# Editing a minibinder against a Chitinivorax antitoxin

The target is a putative toxin-antitoxin system antitoxin component (TIGR02293 family) from Chitinivorax.

Target sequence: MPQAKPFTFVAVEAQDDGDDYSRLSQLLAIPVNDELGLAEQISAGLPLAAVAMLTNAGIKRSEIISLVAPARTLQHRQSKGEPLNPEESERAVRLARVLTQAEVVFAEHEAAIAWLRRPLQRFNGKSPLDMLKTDVGCRLVENYLNEIDEGYAA

Starting binder: SKEELKKQKAAVEQKMEELAKKYNKLAAKIMKEDAELEKLEKKKGSKKDEKDIKKNEKKIKMTAKELSKVIEKFNEANKEHKKLQKLLKQ

Here is the predicted structure of the unmutated complex.
Amino acid sequence: MPQAKPFTFVAVEAQDDGDDYSRLSQLLAIPVNDELGLAEQISAGLPLAAVAMLTNAGIKRSEIISLVAPARTLQHRQSKGEPLNPEESERAVRLARVLTQAEVVFAEHEAAIAWLRRPLQRFNGKSPLDMLKTDVGCRLVENYLNEIDEGYAA
Amino acid sequence: SKEELKKQKAAVEQKMEELAKKYNKLAAKIMKEDAELEKLEKKKGSKKDEKDIKKNEKKIKMTAKELSKVIEKFNEANKEHKKLQKLLKQ
Repeated sequence: MPQAKPFTFVAVEAQDDGDDYSRLSQLLAIPVNDELGLAEQISAGLPLAAVAMLTNAGIKRSEIISLVAPARTLQHRQSKGEPLNPEESERAVRLARVLTQAEVVFAEHEAAIAWLRRPLQRFNGKSPLDMLKTDVGCRLVENYLNEIDEGYAA
Repeated sequence: SKEELKKQKAAVEQKMEELAKKYNKLAAKIMKEDAELEKLEKKKGSKKDEKDIKKNEKKIKMTAKELSKVIEKFNEANKEHKKLQKLLKQ
């Protein structure tokens, strides 16, 4: 019987780090409470429901295709009931983490989304979302969000 | 007591299993609705198509809300389960 692999909830040691994991759980359609649990979910592969939840949160389909997995790959996984692979899962987590961080920094979801799409001179005219195509670019975005939160960019 | 903790742990495990079943149904549902929305958006060209898109978007929002609630409840149950496991190891 071909089935989408059901998400198995295995008890893991929890380290409670607060509300960031609640938002990540919603955005990624997985129950996570800490970084270890998140790493295990990435290794197992995120459910395709994560893609639907990210688009429901306001991420465009074109942005998912650019940042997470090509359209043909997503169609293939949907038809087979397969999860994202670990690399695709890592890219989805990267997007969700940055969105969550931006929501905290700007205190409001719509402002976070608007900022993530805004071309910035510090990124040579690329948006923060465009920067997420690489790990280094993601780190630059995270660092800038930290600077904004600490008032450095003001 | 240790016997009471074991009963509480078993009850939490049963709740987690029930939530996992709800999760699987809702995850399959939202994936089906998301795929349908994608098809509708690729062929849009009429007022009927725009109405169908909005109807599907509303379905996705409702399913996402239900899925978020199941995930939240599972997170809460999982925390309780781990607490009980630690207490039983003492």

All structures and binding changes here come from computer predictions, not measurements.

## Along the two binder helices

Q: The starting binder is the first parent. Its Ala64, in helix 2, rests on target Met53 and Asn56, and its Lys82 on target Val12. What do p.Ala64Pro and p.Lys82Arg do?

A: The mutant scores far below the parent and is dropped. Pro64 keeps the same neighbours, while Arg82 lies against target Ala14 and Asn33 and hydrogen-bonds to the Gln15 backbone. Proline is the likelier culprit, since it lacks the amide hydrogen that a helix needs.

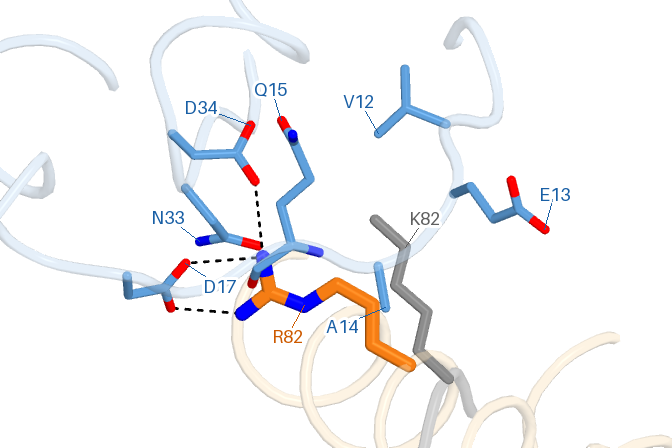
The p.Lys82Arg site near target Val12, Ala14, Gln15 and Asn33, with the old side chain gray, the new one orange and target residues blue. Each close-up shows one of several predicted models, with close polar atoms joined by dashes; only those that persist from model to model count as bonds in the text.

Q: In helix 1, binder Asn24 touches target Pro6, and binder Ile30 covers target Ala49 and Ala52. How does a mutant with p.Asn24Tyr and p.Ile30Gly fare?

A: Computed binding falls sharply, and the parent stays. The mutant cannot be placed reliably on the target, so its contacts are unknown. Glycine removes a hydrophobic side chain and favors helices poorly, while tyrosine may crowd its site. Either could be responsible.

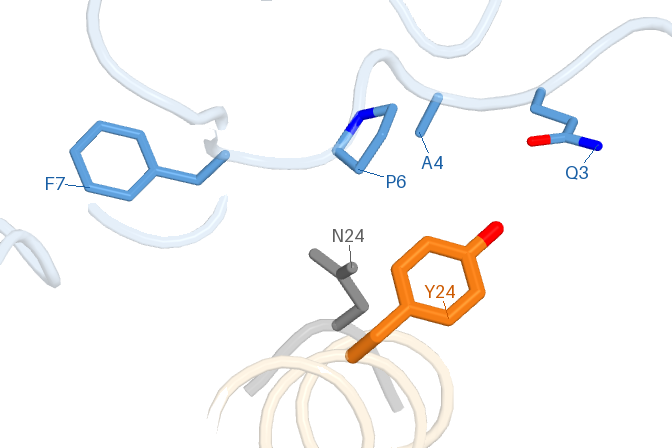
The p.Asn24Tyr edit laid onto the parent's pose, near target Pro6 and Phe7.

Q: Binder Glu38 forms a salt bridge with target Arg61, and binder Ala64 meets target Met53 and Asn56. What follows from p.Glu38Arg with p.Ala64Phe?

A: A predicted loss, so neither edit is kept. Arg38 hydrogen-bonds to target Gln78 but brings its positive charge close to Arg61, which also loses its bridge to binder Asp34. Phe64 additionally reaches target Ala52, while binder Ile30 and Leu67 lose touch with target Ala52 and Met53, respectively. Repulsion and crowding may both contribute.

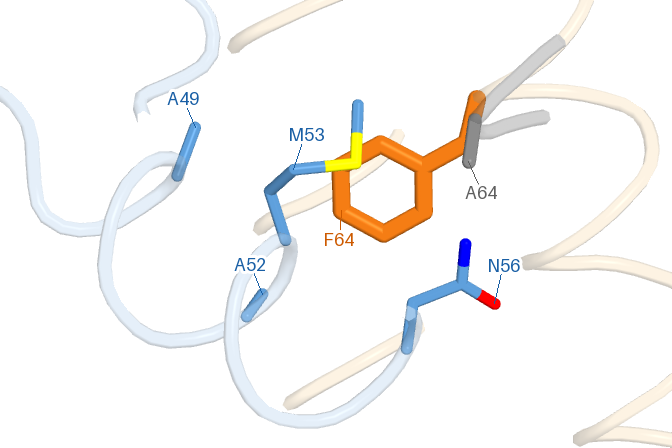
The p.Ala64Phe site with target Ala52, Met53 and Asn56.

Q: Binder Lys42 only grazes target Gln75, and binder Lys86 only grazes target Glu13. Do p.Lys42Asn and p.Lys86Leu matter?

A: The mutant scores level with the parent, which is retained. Neither new residue holds a lasting contact with the target, suggesting that these peripheral lysines contribute little.

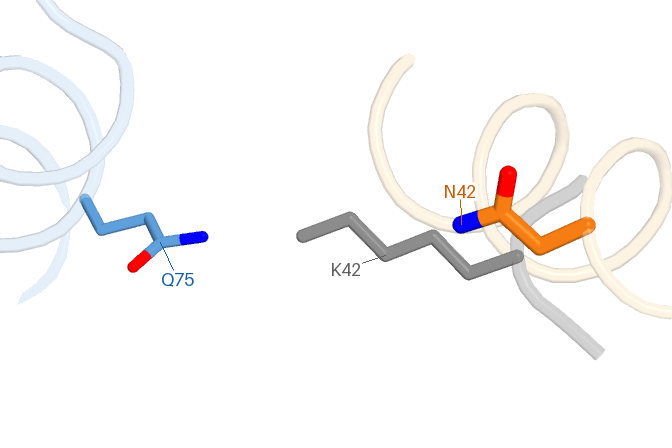
The p.Lys42Asn site beside target Gln75.

Q: Late in helix 2, binder Asn78 brushes target Asn33, and binder Lys82 rests on target Val12. What happens with p.Asn78Glu and p.Lys82Arg?

A: Computed binding goes up, and this mutant becomes the parent. Glu78 hydrogen-bonds to target Asn33, and Arg82 forms a salt bridge with target Asp34. Binder Asn75 also engages Asn33, and binder Ile60 meets target Asn56. The pair appears to complement this polar loop, though their shares cannot be separated. Arginine's presence here also points to proline as the problem in the first mutant.

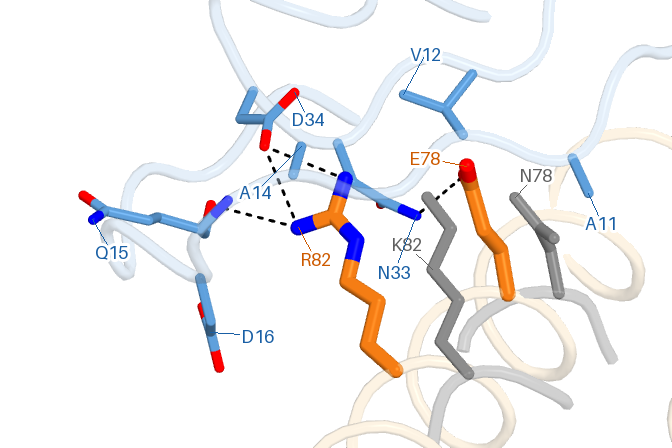
The p.Asn78Glu and p.Lys82Arg sites near target Val12, Asn33 and Asp34.

## Around the target's alanines and proline

Q: In this parent, binder Ile30 touches target Ala52, and binder Ala64 touches target Met53. What is the effect of p.Ile30Phe and p.Ala64Tyr?

A: The predicted loss is large, and both edits are discarded. Both rings contact Met53, Phe30 still meets Ala52, and Tyr64 hydrogen-bonds to the target Gln26 backbone. However, binder Asp34 loses its bridge to target Arg61, and binder Ile60 and Ser68 lose target Asn56 and Gln26. The rings probably wedge the surfaces out of their close fit.

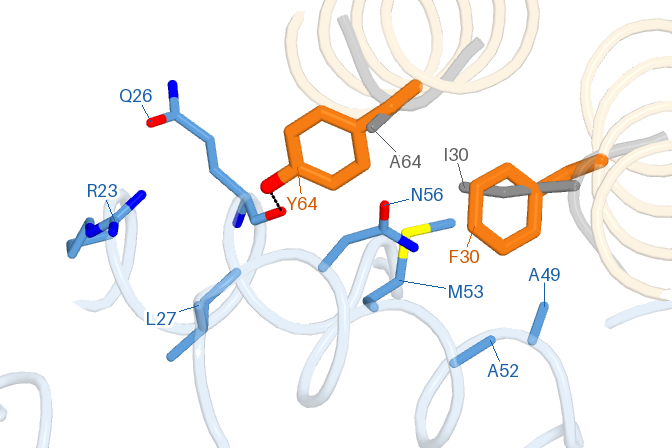
The p.Ile30Phe and p.Ala64Tyr sites with target Gln26, Ala52, Met53 and Asn56.

Q: Binder Lys42 now has no stable target partner, and binder Phe74 lies against target Pro31. Where do p.Lys42Arg and p.Phe74Tyr leave the design?

A: It scores above the parent and replaces it. Arg42 just reaches target Gln75, and Tyr74 stays on Pro31. Elsewhere, binder Tyr23 gains contact with Pro31, and binder His81 with target Ala11. A subtle reseating is possible, but the edited residues' own contacts do not explain the gain.

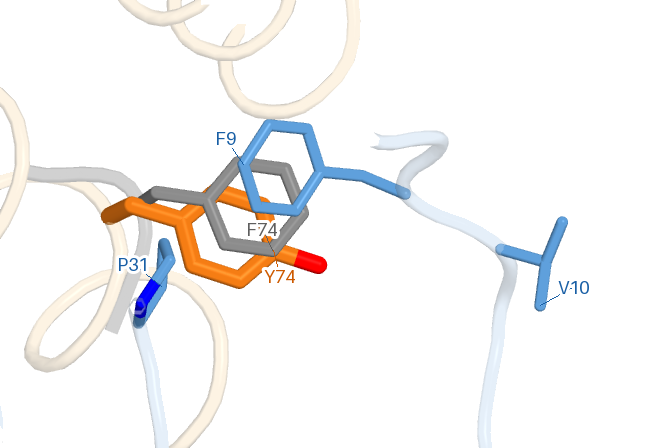
The p.Phe74Tyr site with target Phe9, Val10 and Pro31.

Q: Binder Ala27 sits just within reach of target Ala49, and binder Gln85 skims target Val12 and Glu13. What comes of p.Ala27Phe and p.Gln85Ile?

A: Computed binding drops steeply, so the parent stands. Phe27 presses on target Ala4, Pro47 and Ala49, while Ile85 finds no steady partner. Binder Tyr23, Ile30 and Asp34 lose their contacts with target Pro31, Ala49 and Ala52, respectively. The ring plausibly pushes helix 1 away, sacrificing established packing for its own.

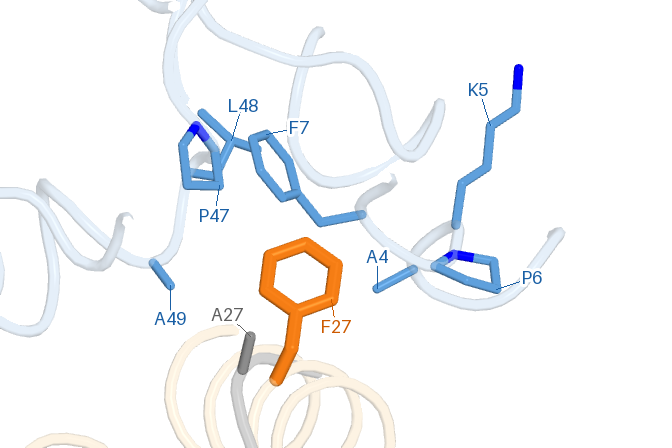
The p.Ala27Phe site with target Ala4, Pro47 and Ala49.

## The middle of helix 1

Q: Binder Lys15 makes no lasting target contact, while binder Met31 lies on target Leu48 and Ala49. How do p.Lys15Tyr and p.Met31Glu change things?

A: They bring a predicted gain and are carried forward in a new parent. Tyr15 remains clear of the target. Glu31 preserves the packing and adds hydrogen bonds to the backbone of Leu48 and Ala49. Binder Glu38 now hydrogen-bonds to target Gln75, and binder Glu41 forms a bridge with target Arg61. Backbone amides at the start of a helix welcome an acceptor such as carboxylate, making Glu31 the likely contributor, although it is not tested alone.

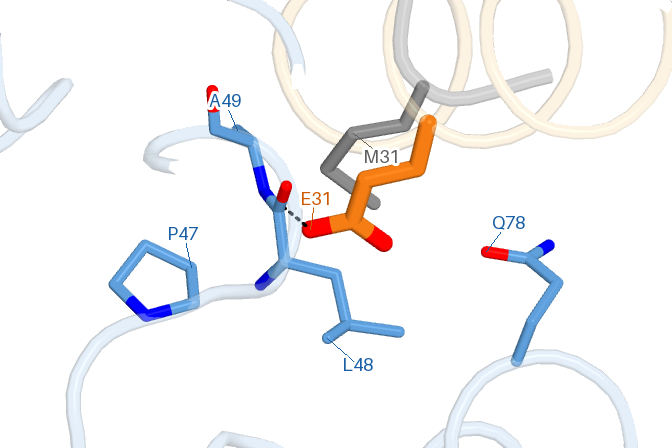
The p.Met31Glu site with target Pro47, Leu48, Ala49 and Gln78.

Q: Binder Glu31 holds the backbone of target Leu48 and Ala49, and binder Ala35 touches target Gln78. What about p.Glu31Thr with p.Ala35Ser?

A: Computed binding is essentially unchanged, and the parent stays. Thr31 sits against Leu48 and hydrogen-bonds to the Ala49 backbone, while Ser35 still meets Gln78. A hydroxyl seems able to stand in for the carboxylate, so hydrogen bonding may matter more here than charge.

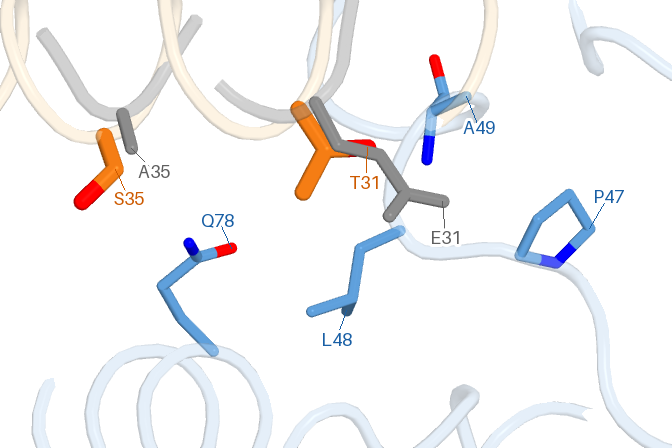
The p.Glu31Thr and p.Ala35Ser sites with target Leu48, Ala49 and Gln78.

## Interface contacts and outlying positions

Q: Binder Tyr74 rests on target Pro31, and binder Lys83 has no regular target contact. What results from p.Tyr74Ala and p.Lys83His?

A: The mutant scores about even with the parent and is not adopted. Ala74 still touches Pro31, and His83 stays off the target. The ring appears dispensable in this parent, a reason not to credit the earlier gain to tyrosine.

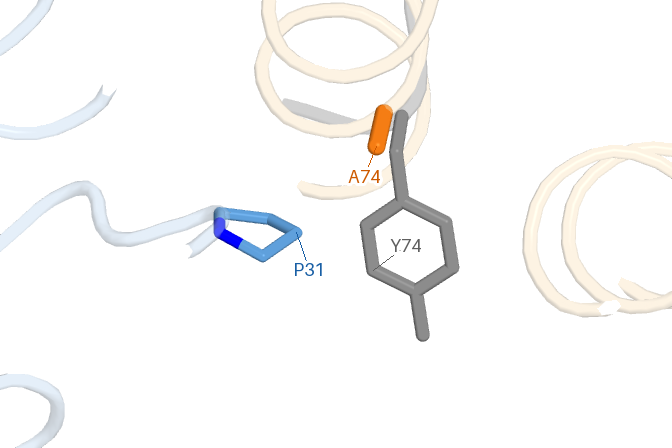
The p.Tyr74Ala site beside target Pro31.

Q: Binder Ala35 contacts target Gln78, whereas binder Glu80 has no steady partner on the target. How do p.Ala35Glu and p.Glu80Arg compare with the parent?

A: There is no clear predicted change, so the parent continues. Glu35 lies against Gln78, and Arg80 engages nothing consistently. With alanine, serine and glutamate all accommodated, position 35 probably has room to spare.

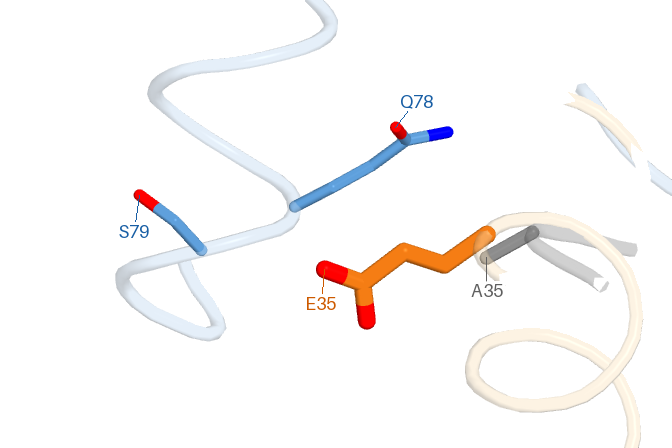
The p.Ala35Glu site with target Gln78 and Ser79.

Q: Neither binder Ala11 nor binder Glu80 keeps up a target contact. Do p.Ala11Leu and p.Glu80Lys shift the prediction?

A: Computed binding holds steady, and neither edit is retained. Both new side chains remain away from the target, which likely explains why added hydrophobicity and a reversed charge go unnoticed.

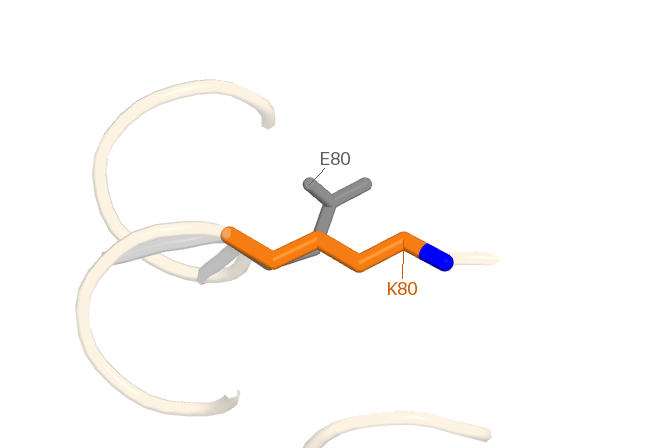
The p.Glu80Lys site, with the parent laid onto the mutant's pose and no target residue near enough to draw.

Q: Binder Ala11 lies off the interface, while binder Glu31 hydrogen-bonds to the backbone of target Leu48 and Ala49. What do p.Ala11Tyr and p.Glu31Tyr do?

A: The mutant scores below the parent and is set aside. Tyr11 makes no stable contact. Tyr31 touches target Leu48 and Gln78 and hydrogen-bonds to the Gln78 backbone, but the bonds to Leu48 and Ala49 are gone. Its hydroxyl probably extends too far to serve the site that glutamate and threonine reach.

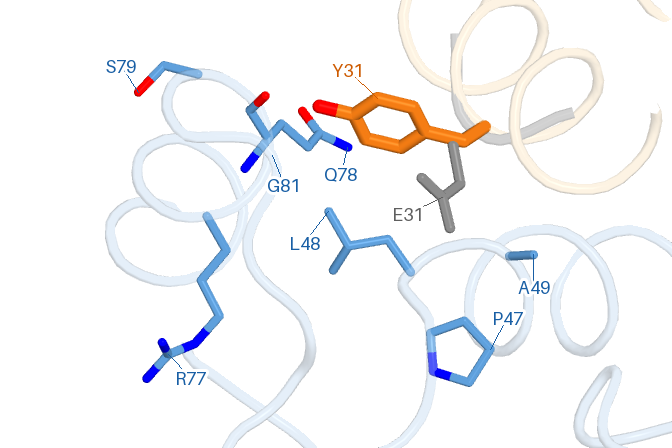
The p.Glu31Tyr site with target Leu48, Ala49 and Gln78.

Q: Binder Ala11 and Lys83 both lack persistent target contacts. What is predicted for p.Ala11Glu with p.Lys83Arg?

A: Neither a gain nor a loss, leaving the parent in place. The new residues do not engage the target either. Position 11 tolerates both leucine and glutamate, which supports attributing the previous loss to Tyr31.

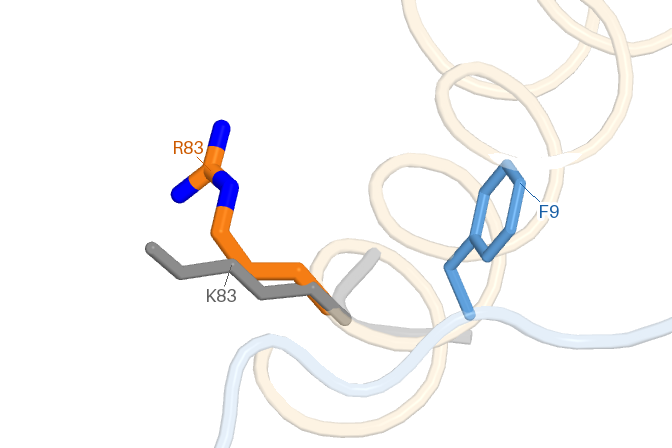
The p.Lys83Arg site near target Phe9, with the parent laid onto the mutant's pose.

Q: Binder Glu78 hydrogen-bonds to target Asn33, and binder Lys79 leans on the same residue. How do p.Glu78Asp and p.Lys79Glu perform?

A: The mutant scores much like the parent, which is kept. Asp78 preserves the hydrogen bond, while Glu79 only brushes Asn33. Either acid apparently serves at 78, and the lysine's packing seems to add little.

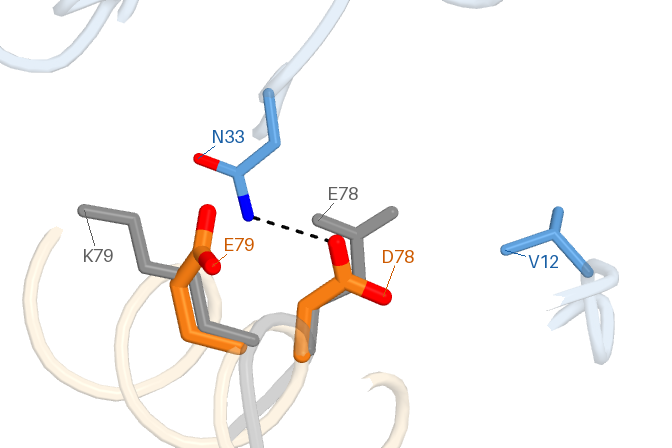
The p.Glu78Asp and p.Lys79Glu sites near target Val12 and Asn33, with the parent laid onto the mutant's pose.

## What the target wants from a binder

The best design carries p.Lys15Tyr, p.Met31Glu, p.Lys42Arg, p.Phe74Tyr, p.Asn78Glu and p.Lys82Arg. It scores far above the starting binder, and its interface is predicted with confidence.

Final binder: SKEELKKQKAAVEQYMEELAKKYNKLAAKIEKEDAELEKLERKKGSKKDEKDIKKNEKKIKMTAKELSKVIEKYNEAEKEHRKLQKLLKQ

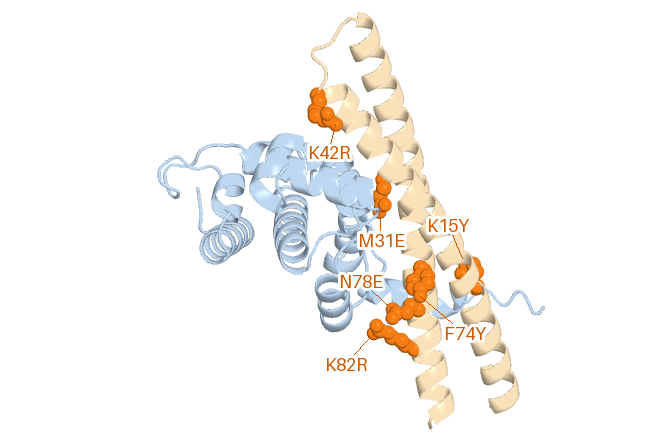
The final complex, with the target pale blue, the binder pale orange and side chains that differ from the start as orange spheres.

The predictions favor a close-fitting hydrophobic centre. Binder Ile30 covers target Ala49 and Ala52, binder Ala64 and Leu67 meet target Met53, and binder Tyr23 and Ile71 flank target Ala29. Small residues appear to suit binder positions 27 and 64.

Around this centre, they favor matched polar groups. Binder position 31 suits glutamate or threonine, which can hydrogen-bond to the target backbone at Leu48 or Ala49. Acidic binder residues at 34, 38 and 41 complement target Arg61. Along the target loop from Pro31 to Asp34, the favored binder residues are Asn75, an acid at 78 for target Asn33, and Arg82 for target Asp34. Binder positions 11, 35, 74, 80 and 83 appear permissive.

Because the edits come in pairs, individual blame is inferred. With that caution, the predictions argue against aromatic rings at binder positions 27, 30, 31 and 64, proline or glycine at the central helical contacts, and positive charge facing target Arg61.